# Fitting a nanobody to an ABM domain

A phenylalanine sits in a loop of the target, an ABM domain-containing protein from Chloroflexota. Together with nearby helices and a strand, that loop forms the site our nanobody covers.

Target sequence: MPQINVLFRVKVKAGREDEFYKLAGEMGRSTRAEDEGCITFTYHRHTRDPNDFFLYEQWRDREALQAHLDRLKEVYGPVSEGDFLPASLMDFWDDVQVDMYNVVD

Starting nanobody: QVQLVESGGGSVQAGGSLRLSCAASGRTYEILVRAWFRQAPGKERENVAVIFLFTGSKYYAESVKGRFTISRDNAKNTVYLQMNSLKPEDTAVYYCAANVGATWRGRGPPPFRYWGQGTQVTVSS

The two are predicted to dock like this:
């Protein structure tokens, strides 16, 4: 199965920006250390707009990404109907965009 | 690049059941979300159900909650819509759809990139 490369963009709710900044760093370190098949997982915050973040993530295959998402449910709790990530994470965001990319080498 | 083919449509009496299938082929590894839509004569196309492939999370329109179930078979790249307790107002052309990207908060769902040809469902009283 091919490598999975994802751009995950979020707009954080007003007043939650610094809280999410800290969480995003912790999540990045945990993911890189603990999730087998993680190639890249790094949040970035926009230089001007403190509510604007993106995560670039790369996974060896779909199974690695699936295992990561399963661990997120263990760590951050259940996924609500109509959402695709745990409610405790989704609650930080006013906007979520997800897309996939191929590597250009 | 992704092709979607629906099957399982037909005619049924009110109270009956049908199961729709949507097989995907091509570059399916890029697909994050699969969905069912329907369009009745003279009406706008409406979302019926959504499944997010990585989490298994589901969404249903209020008009079908408790009666319809979306499910998937990843090995076959196929999603299903089990439609129970059918009513005449469920009569429509049903379309499956797929998208490579998704936006769920603040911007509404993005337009779906891939669509099947549709399958007619007719529910008679």
């Amino acid at each position: 199965m091919p490598q999975i490369n994802v751009l995950f963009r979020v707009k954080v709710k007003a007043g939650r920006e610094d809280e999410f900044y800290k969480l995003a760093g912790e999540m990045g370190r945990s993911t890189r250390a603990e999730d087998e098949g993680c190639i890249t997982f790094t949040y970035h915050r926009h230089t001007r707009d403190p509510n604007d973040f993106f995560l670039y993530e790369q996974w060896r295959d779909r199974e690695a990404l699936q295992a990561h998402l399963d661990r997120l449910k263990e760590v951050y709790g259940p996924v609500s109907e109509g959402d695709f990530l745990p409610a405790s994470l989704m609650d930080f965001w006013d906007d979520v965009q997800v897309d996939m990319y191929n590597v250009v080498d | 690049q992704v092709q979607l083919v629906e099957s399982g449509g037909g005619s049924v009496q009110a109270g009956g059941s049908l199961r729709l299938s949507c097989a995907a082929s091509g570059r399916t590894y890029e697909i994050l979300v699969r969905a069912w839509f329907r369009q009745a004569p003279g009406k706008e196309r409406e979302n019926v159900a959504v499944i997010f492939l990585f989490t298994g999370s589901k969404y249903y329109a209020e008009s079908v909650k408790g009666r319809f179930t979306i499910s998937r078979d990843n090995a076959k790249n196929t999603v299903y819509l089990q439609m129970n307790s059918l009513k005449p107002e469920d009569t429509a052309v049903y379309y499956c759809a797929a998208n490579v990207g998704a936006t769920w908060r603040g911007r509404g769902p993005p337009p779906f990139r891939y669509w099947g040809q549709g399958t007619q469902v007719t529910v008679s009283s």

All structures and binding effects here are computed, and none comes from experiment. Numbering runs sequentially along each chain, without an antibody scheme. In every contact described, the nanobody's residue comes first and the target's second.

Initially, CDR1 lies near target Pro2 and Met100. CDR2 spans the target's Arg62–Leu69 helix and the loop bearing that phenylalanine, Phe84, while CDR3 pairs with the Asp94–Val98 strand. Each round edits the current lead, the best design so far.

## Round 1

Problem: In CDR3, Trp104 and Gly106 form backbone hydrogen bonds with Val96 and Asp94, respectively. What does W104M/G106N do?

Solution: It is predicted to stabilize the complex and becomes the current lead. Both bonds survive, Met104 packs against Asp83, Phe84 and Met90, and Asn106 against Asp94. Framework Lys65 gains a salt bridge to Glu81. Flexible methionine may fit better than a rigid ring, though either edit could be responsible.

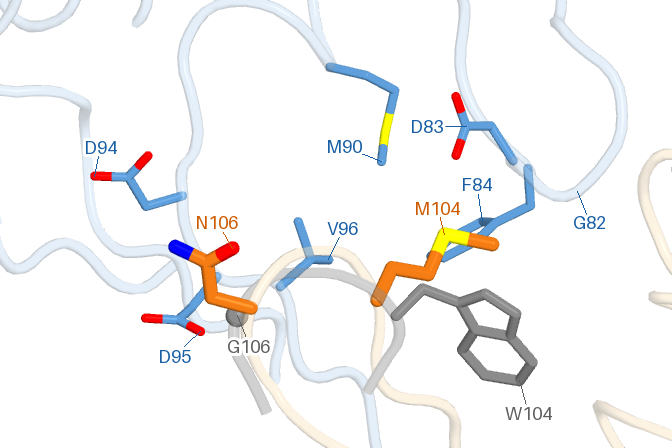
W104M/G106N near target Phe84, Met90, Asp94 and Val96, with old side chains gray, new ones orange and target residues blue. Only one of the repeated predictions is pictured each time, with dashes for its possible hydrogen bonds; the text counts only contacts that most of the models share.

## Round 2

Problem: Glu30 (CDR1) grazes Arg62, Met100 and Asn102, Tyr59 (CDR2) brushes Gly82, and Asn106 bonds to Asp94. How does E30D/Y59P/N106I fare?

Solution: It falls far behind in the prediction, with no reliable binding arrangement. Proline may distort the CDR2 strand, or isoleucine may suit its acidic neighbor poorly.

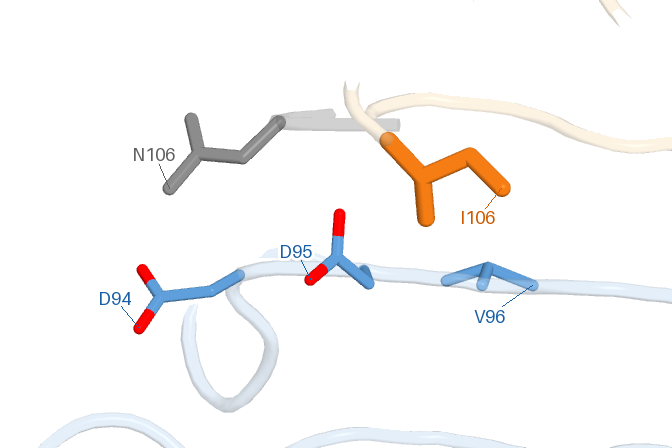
N106I beside target Asp94, Asp95 and Val96.

## Round 3

Problem: Ala102 in CDR3 pairs its backbone with Val98. What follows from A102I?

Solution: The variant is predicted to bind better and takes the lead. Ile102 keeps the pairing and packs against Phe84 and Val98, probably filling a hydrophobic gap. Thr55 and Ser57 also reach Val79, although Thr103 and Met104 lose some packing.

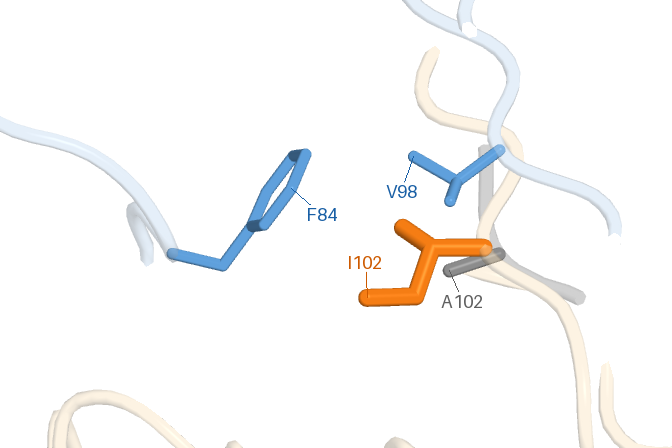
A102I with target Phe84 and Val98.

## Round 4

Problem: Phe52 in CDR2 rests on Gly82, Asp83 and Phe84, and Arg105 in CDR3 on Asp95. What is the effect of F52I/R105M?

Solution: A large predicted loss follows, and the model cannot place the nanobody with confidence. Removing a flat ring or a positive charge near acidic residues could each explain it.

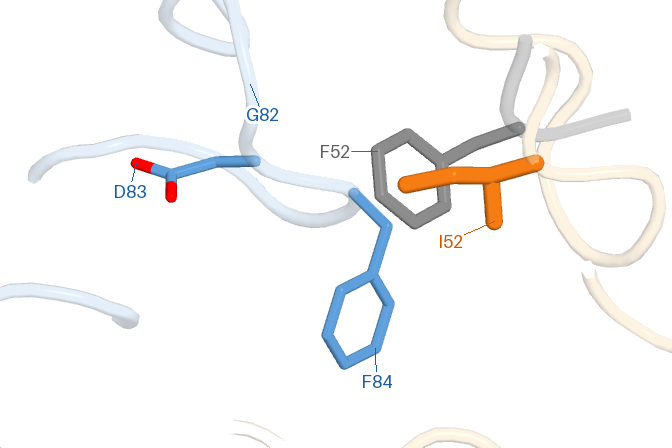
F52I against target Gly82, Asp83 and Phe84.

## Round 5

Problem: With Phe52 still on that loop, how does F52W compare?

Solution: It is expected to hurt badly. Trp52 touches Gly82 and Phe84 but not Asp83. Thr55 and Ser57 leave Val79, and Thr55 loses its hydrogen bond to Phe84's backbone. The larger ring seems to displace its neighbors.

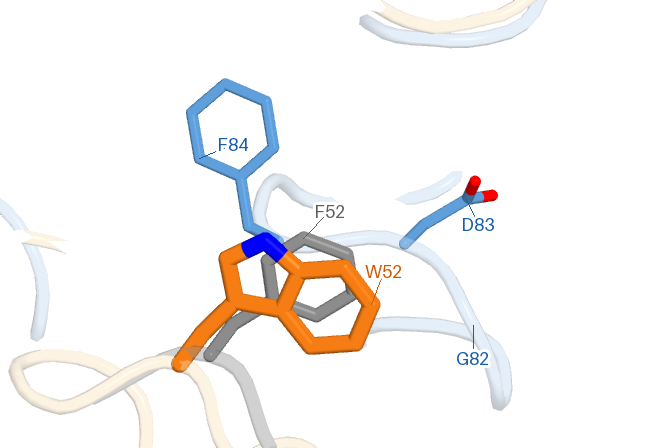
F52W against target Gly82, Asp83 and Phe84.

## Round 6

Problem: Tyr29 in CDR1 packs against Pro2 and bonds through its backbone to Arg62. In CDR3, Asn99 has no lasting contact, while Arg107 touches Met90, forms salt bridges with Asp83 and Asp91, and sits near the like-charged Lys13. What does Y29D/N99K/R107G do?

Solution: It is predicted to destabilize the complex severely, and no dependable placement emerges. Lost tyrosine packing and lost salt bridges are plausible causes, but no edit is isolated.

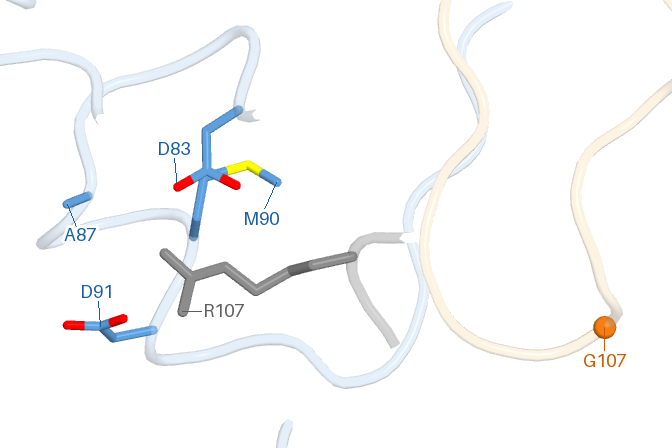
R107G, overlaid on the earlier design's pose, near target Asp83, Met90 and Asp91.

## Round 7

Problem: Tyr29 contacts Pro2 and Arg62. What happens with Y29E?

Solution: The design is predicted to bind worse. Glu29 holds no steady contact, despite the positive target Arg62 nearby. Ring packing against proline apparently offers more than a negative charge does.

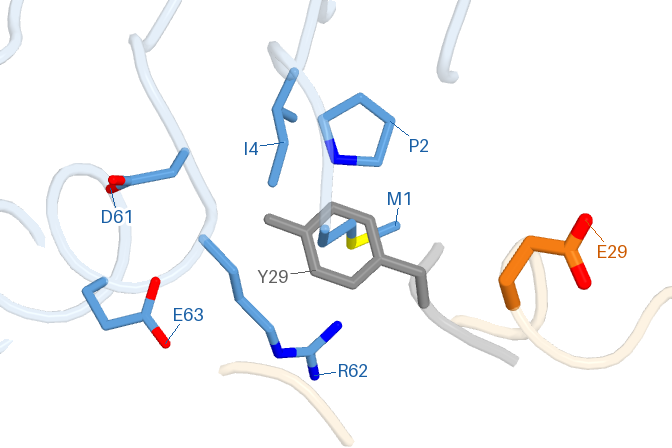
Y29E near target Pro2, Ile4 and Arg62.

## Round 8

Problem: Arg105 lies against Asp95. How does R105S fare?

Solution: The predicted loss is large. Ser105 hydrogen-bonds to Asp95, but Asn106 loses its backbone pairing with Asp94, and Thr55 and Ser57 leave Val79. This acidic region probably favors a long, positive side chain.

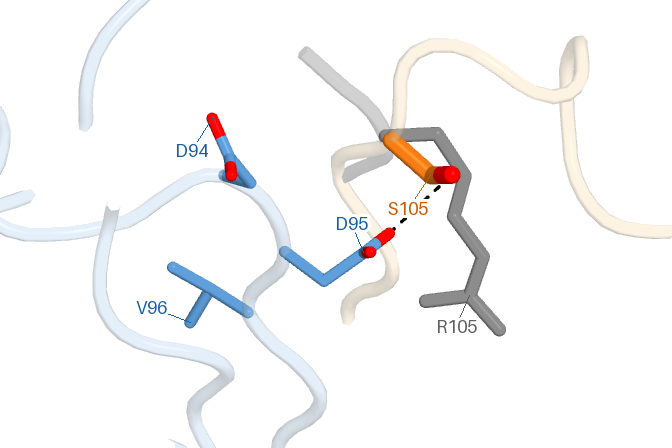
R105S beside target Asp94, Asp95 and Val96.

## Round 9

Problem: Ser57 in CDR2 touches Val79 and hydrogen-bonds to the backbone of Ser80 and Asp83. What does S57K bring?

Solution: It comes out far behind in the prediction, without a convincing bound structure. Lysine is probably too long for a spot so close to the target's backbone.

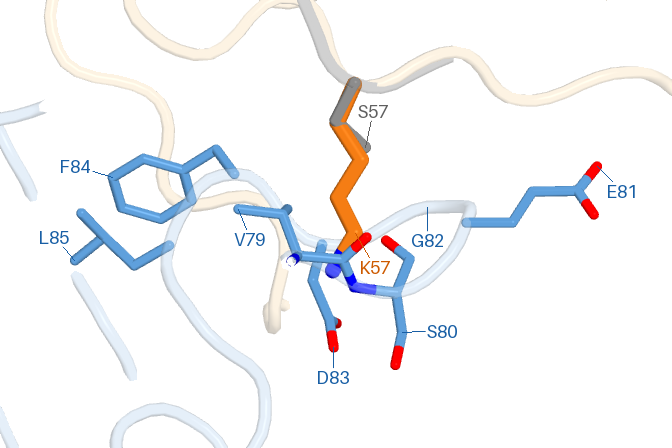
S57K, overlaid on the earlier design's pose, along target Val79 to Leu85.

## Round 10

Problem: Ser57 holds that same loop, neighboring Lys58 pairs its backbone with Gly82, and Gly101 in CDR3 skims Val98 and Asp99. What about S57T/K58Q/G101V?

Solution: The combination is expected to hurt. Val101 packs against Asp99, but Thr57 only grazes the loop, Gln58 loses the pairing, and Phe52 leaves Gly82 and Asp83. Threonine's branch may crowd the loop, though the edits cannot be separated.

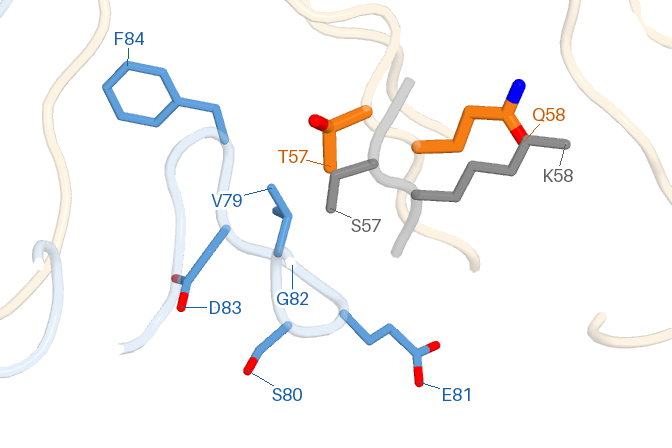
S57T/K58Q along target Val79 to Phe84.

## Round 11

Problem: Arg105 touches Asp95, while Arg107 touches Met90 and forms salt bridges with Asp83 and Asp91. How does R105K/R107M compare?

Solution: The pair is predicted to destabilize the complex. Lys105 packs against Met90 and Trp93–Asp95 but approaches the like-charged Lys13, while Met107 rests on Asp95 and Gln97. The added packing probably cannot replace the salt bridges.

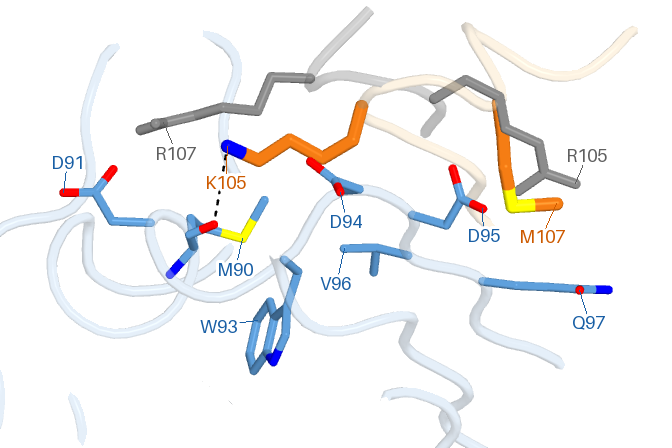
R105K/R107M near target Met90, Asp91, Asp95 and Gln97.

## Round 12

Problem: Tyr29 touches Pro2, and Phe52 the Phe84 loop. Phe54 in CDR2 packs against Arg62, Leu65, Gln66 and Leu69, its backbone bonding to Gln66. What follows from Y29E/F52I/F54R?

Solution: Predicted binding is far worse, and the nanobody's position is uncertain. Y29E already hurts alone. Arg54 would also put charge beside the target's leucines and Arg62, which may add to the cost.

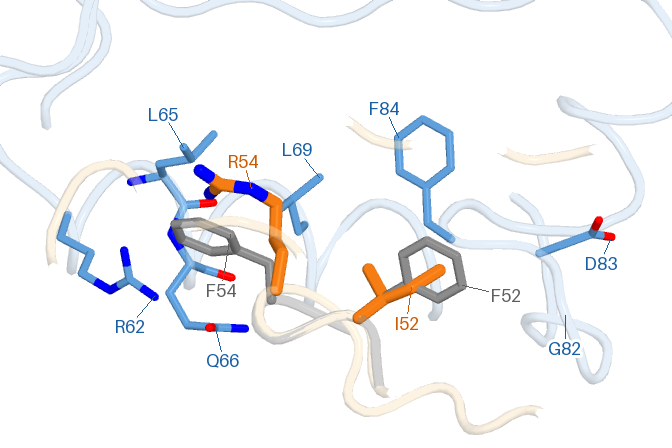
F54R/F52I, overlaid on the earlier design's pose, near target Arg62, Leu65, Leu69 and Phe84.

## Round 13

Problem: Val100 in CDR3 makes only glancing contact with the target's Met100. What does V100D do?

Solution: A predicted gain makes this the current lead. Asp100 stays just as peripheral, so its own contacts do not explain the result. Elsewhere, Ile31 gains a backbone hydrogen bond to Arg62, Arg107 moves clear of Lys13, and Leu32 leaves Val98, suggesting that the loops resettle.

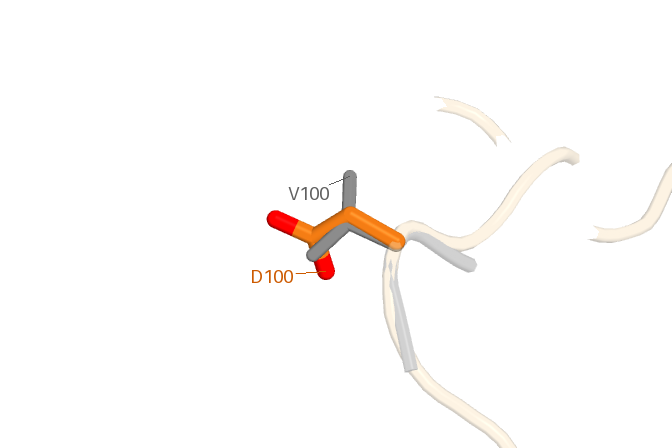
V100D, with no target residue close enough to draw.

## Round 14

Problem: Phe54 lies along the target's Arg62–Leu69 helix. How does F54M fare?

Solution: The prediction is essentially unchanged, and the lead stays. Met54 keeps the same packing partners and the backbone bond to Gln66. Hydrophobic bulk seems sufficient here, with or without a ring.

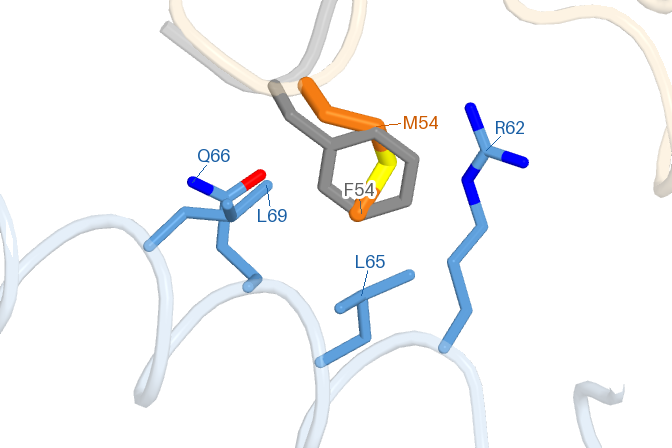
F54M against target Arg62, Leu65, Gln66 and Leu69.

## Round 15

Problem: In CDR2, Leu53 brushes Arg62 and Gln66, Phe54 lies on their helix, and Lys58 pairs with Gly82. What is the effect of L53V/F54M/K58T?

Solution: It comes out ahead in the prediction and becomes the current lead. The edited positions keep their contacts, and Thr55 gains Leu69, as with F54M alone. Since that edit was neutral, the gain presumably involves L53V or K58T. The contacts do not explain it, but branched residues may steady CDR2's strands.

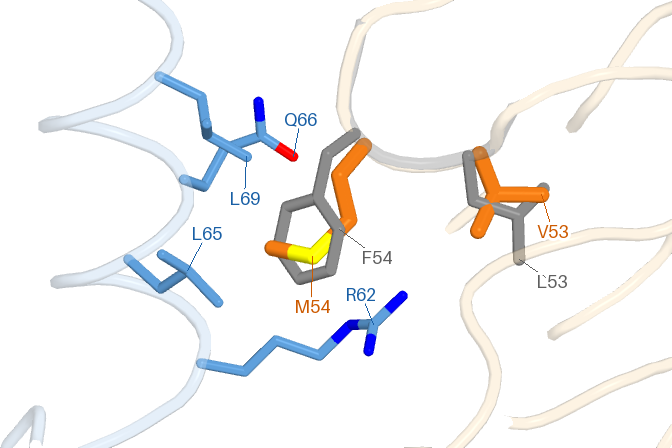
F54M/L53V near target Arg62, Leu65, Gln66 and Leu69.

## Round 16

Problem: Ser57 touches Val79 and bonds to Asp83's backbone. In CDR3, Thr103 packs against Gln97, and Pro110 has no regular partner. What does S57G/T103V/P110V do?

Solution: Predicted binding is about level, so the edits are not kept. Gly57 only skims the loop, Val103 retains Gln97, and Val110 stays unengaged. Small size may matter more at position 57 than the hydroxyl does, unless the edits offset one another.

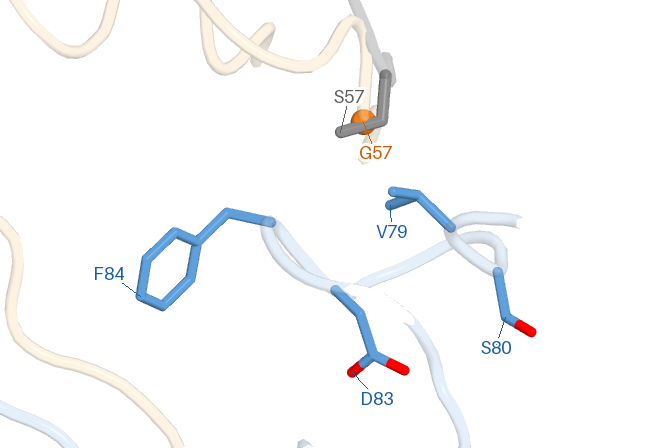
S57G near target Val79, Ser80, Asp83 and Phe84.

## Round 17

Problem: Arg34 in CDR1 has no steady target contact, and Thr103 rests on Gln97. How does R34T/T103V compare?

Solution: The pair is predicted to bind worse. Thr34 remains unengaged, and Val103 only grazes Val96 and Gln97. Because T103V was tolerated in the previous combination, Arg34 may support the nanobody's own loops, though this is untested.

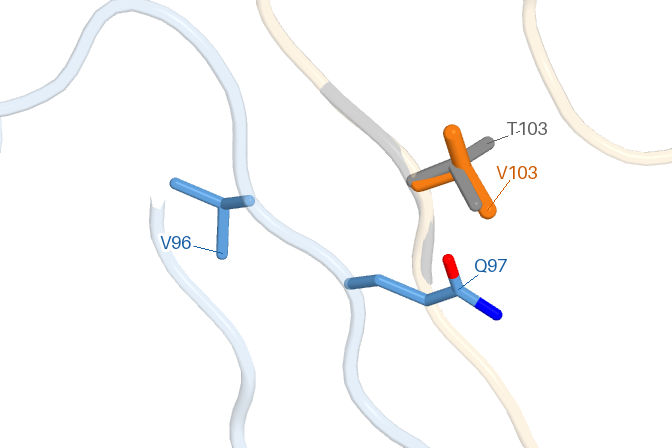
T103V beside target Val96 and Gln97.

## What the target wants

The best design comes from round 15 and carries L53V/F54M/K58T/V100D/A102I/W104M/G106N. It is predicted to bind far better than the start, with a confidently modelled interface.

Final nanobody: QVQLVESGGGSVQAGGSLRLSCAASGRTYEILVRAWFRQAPGKERENVAVIFVMTGSTYYAESVKGRFTISRDNAKNTVYLQMNSLKPEDTAVYYCAANDGITMRNRGPPPFRYWGQGTQVTVSS

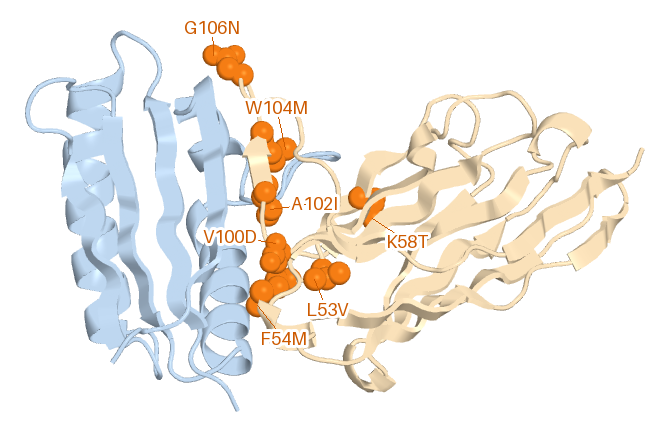
The final complex, with the target pale blue, the nanobody pale orange and side chains that differ from the start as orange spheres.

The predictions favor surrounding target Phe84 with the nanobody's Phe52, Thr55, Ile102 and Met104. Isoleucine outperforms alanine at 102, whereas tryptophan at 52 appears too large. The target's helix accepts phenylalanine or methionine from position 54, and its Pro2 favors tyrosine over glutamate at 29.

They also favor keeping CDR3's backbone paired with target Val98, Val96 and Asp94 through positions 102, 104 and 106, and Thr58 paired with Gly82. Arginines at 105 and 107 suit the acidic surface, ending in salt bridges with Asp83 and Asp95, respectively. Peripheral Asp100 is favored too, probably indirectly.

The computed results argue against bulk at nanobody position 57, replacing Phe52, putting acid at 29 and giving up the arginines at 105 and 107.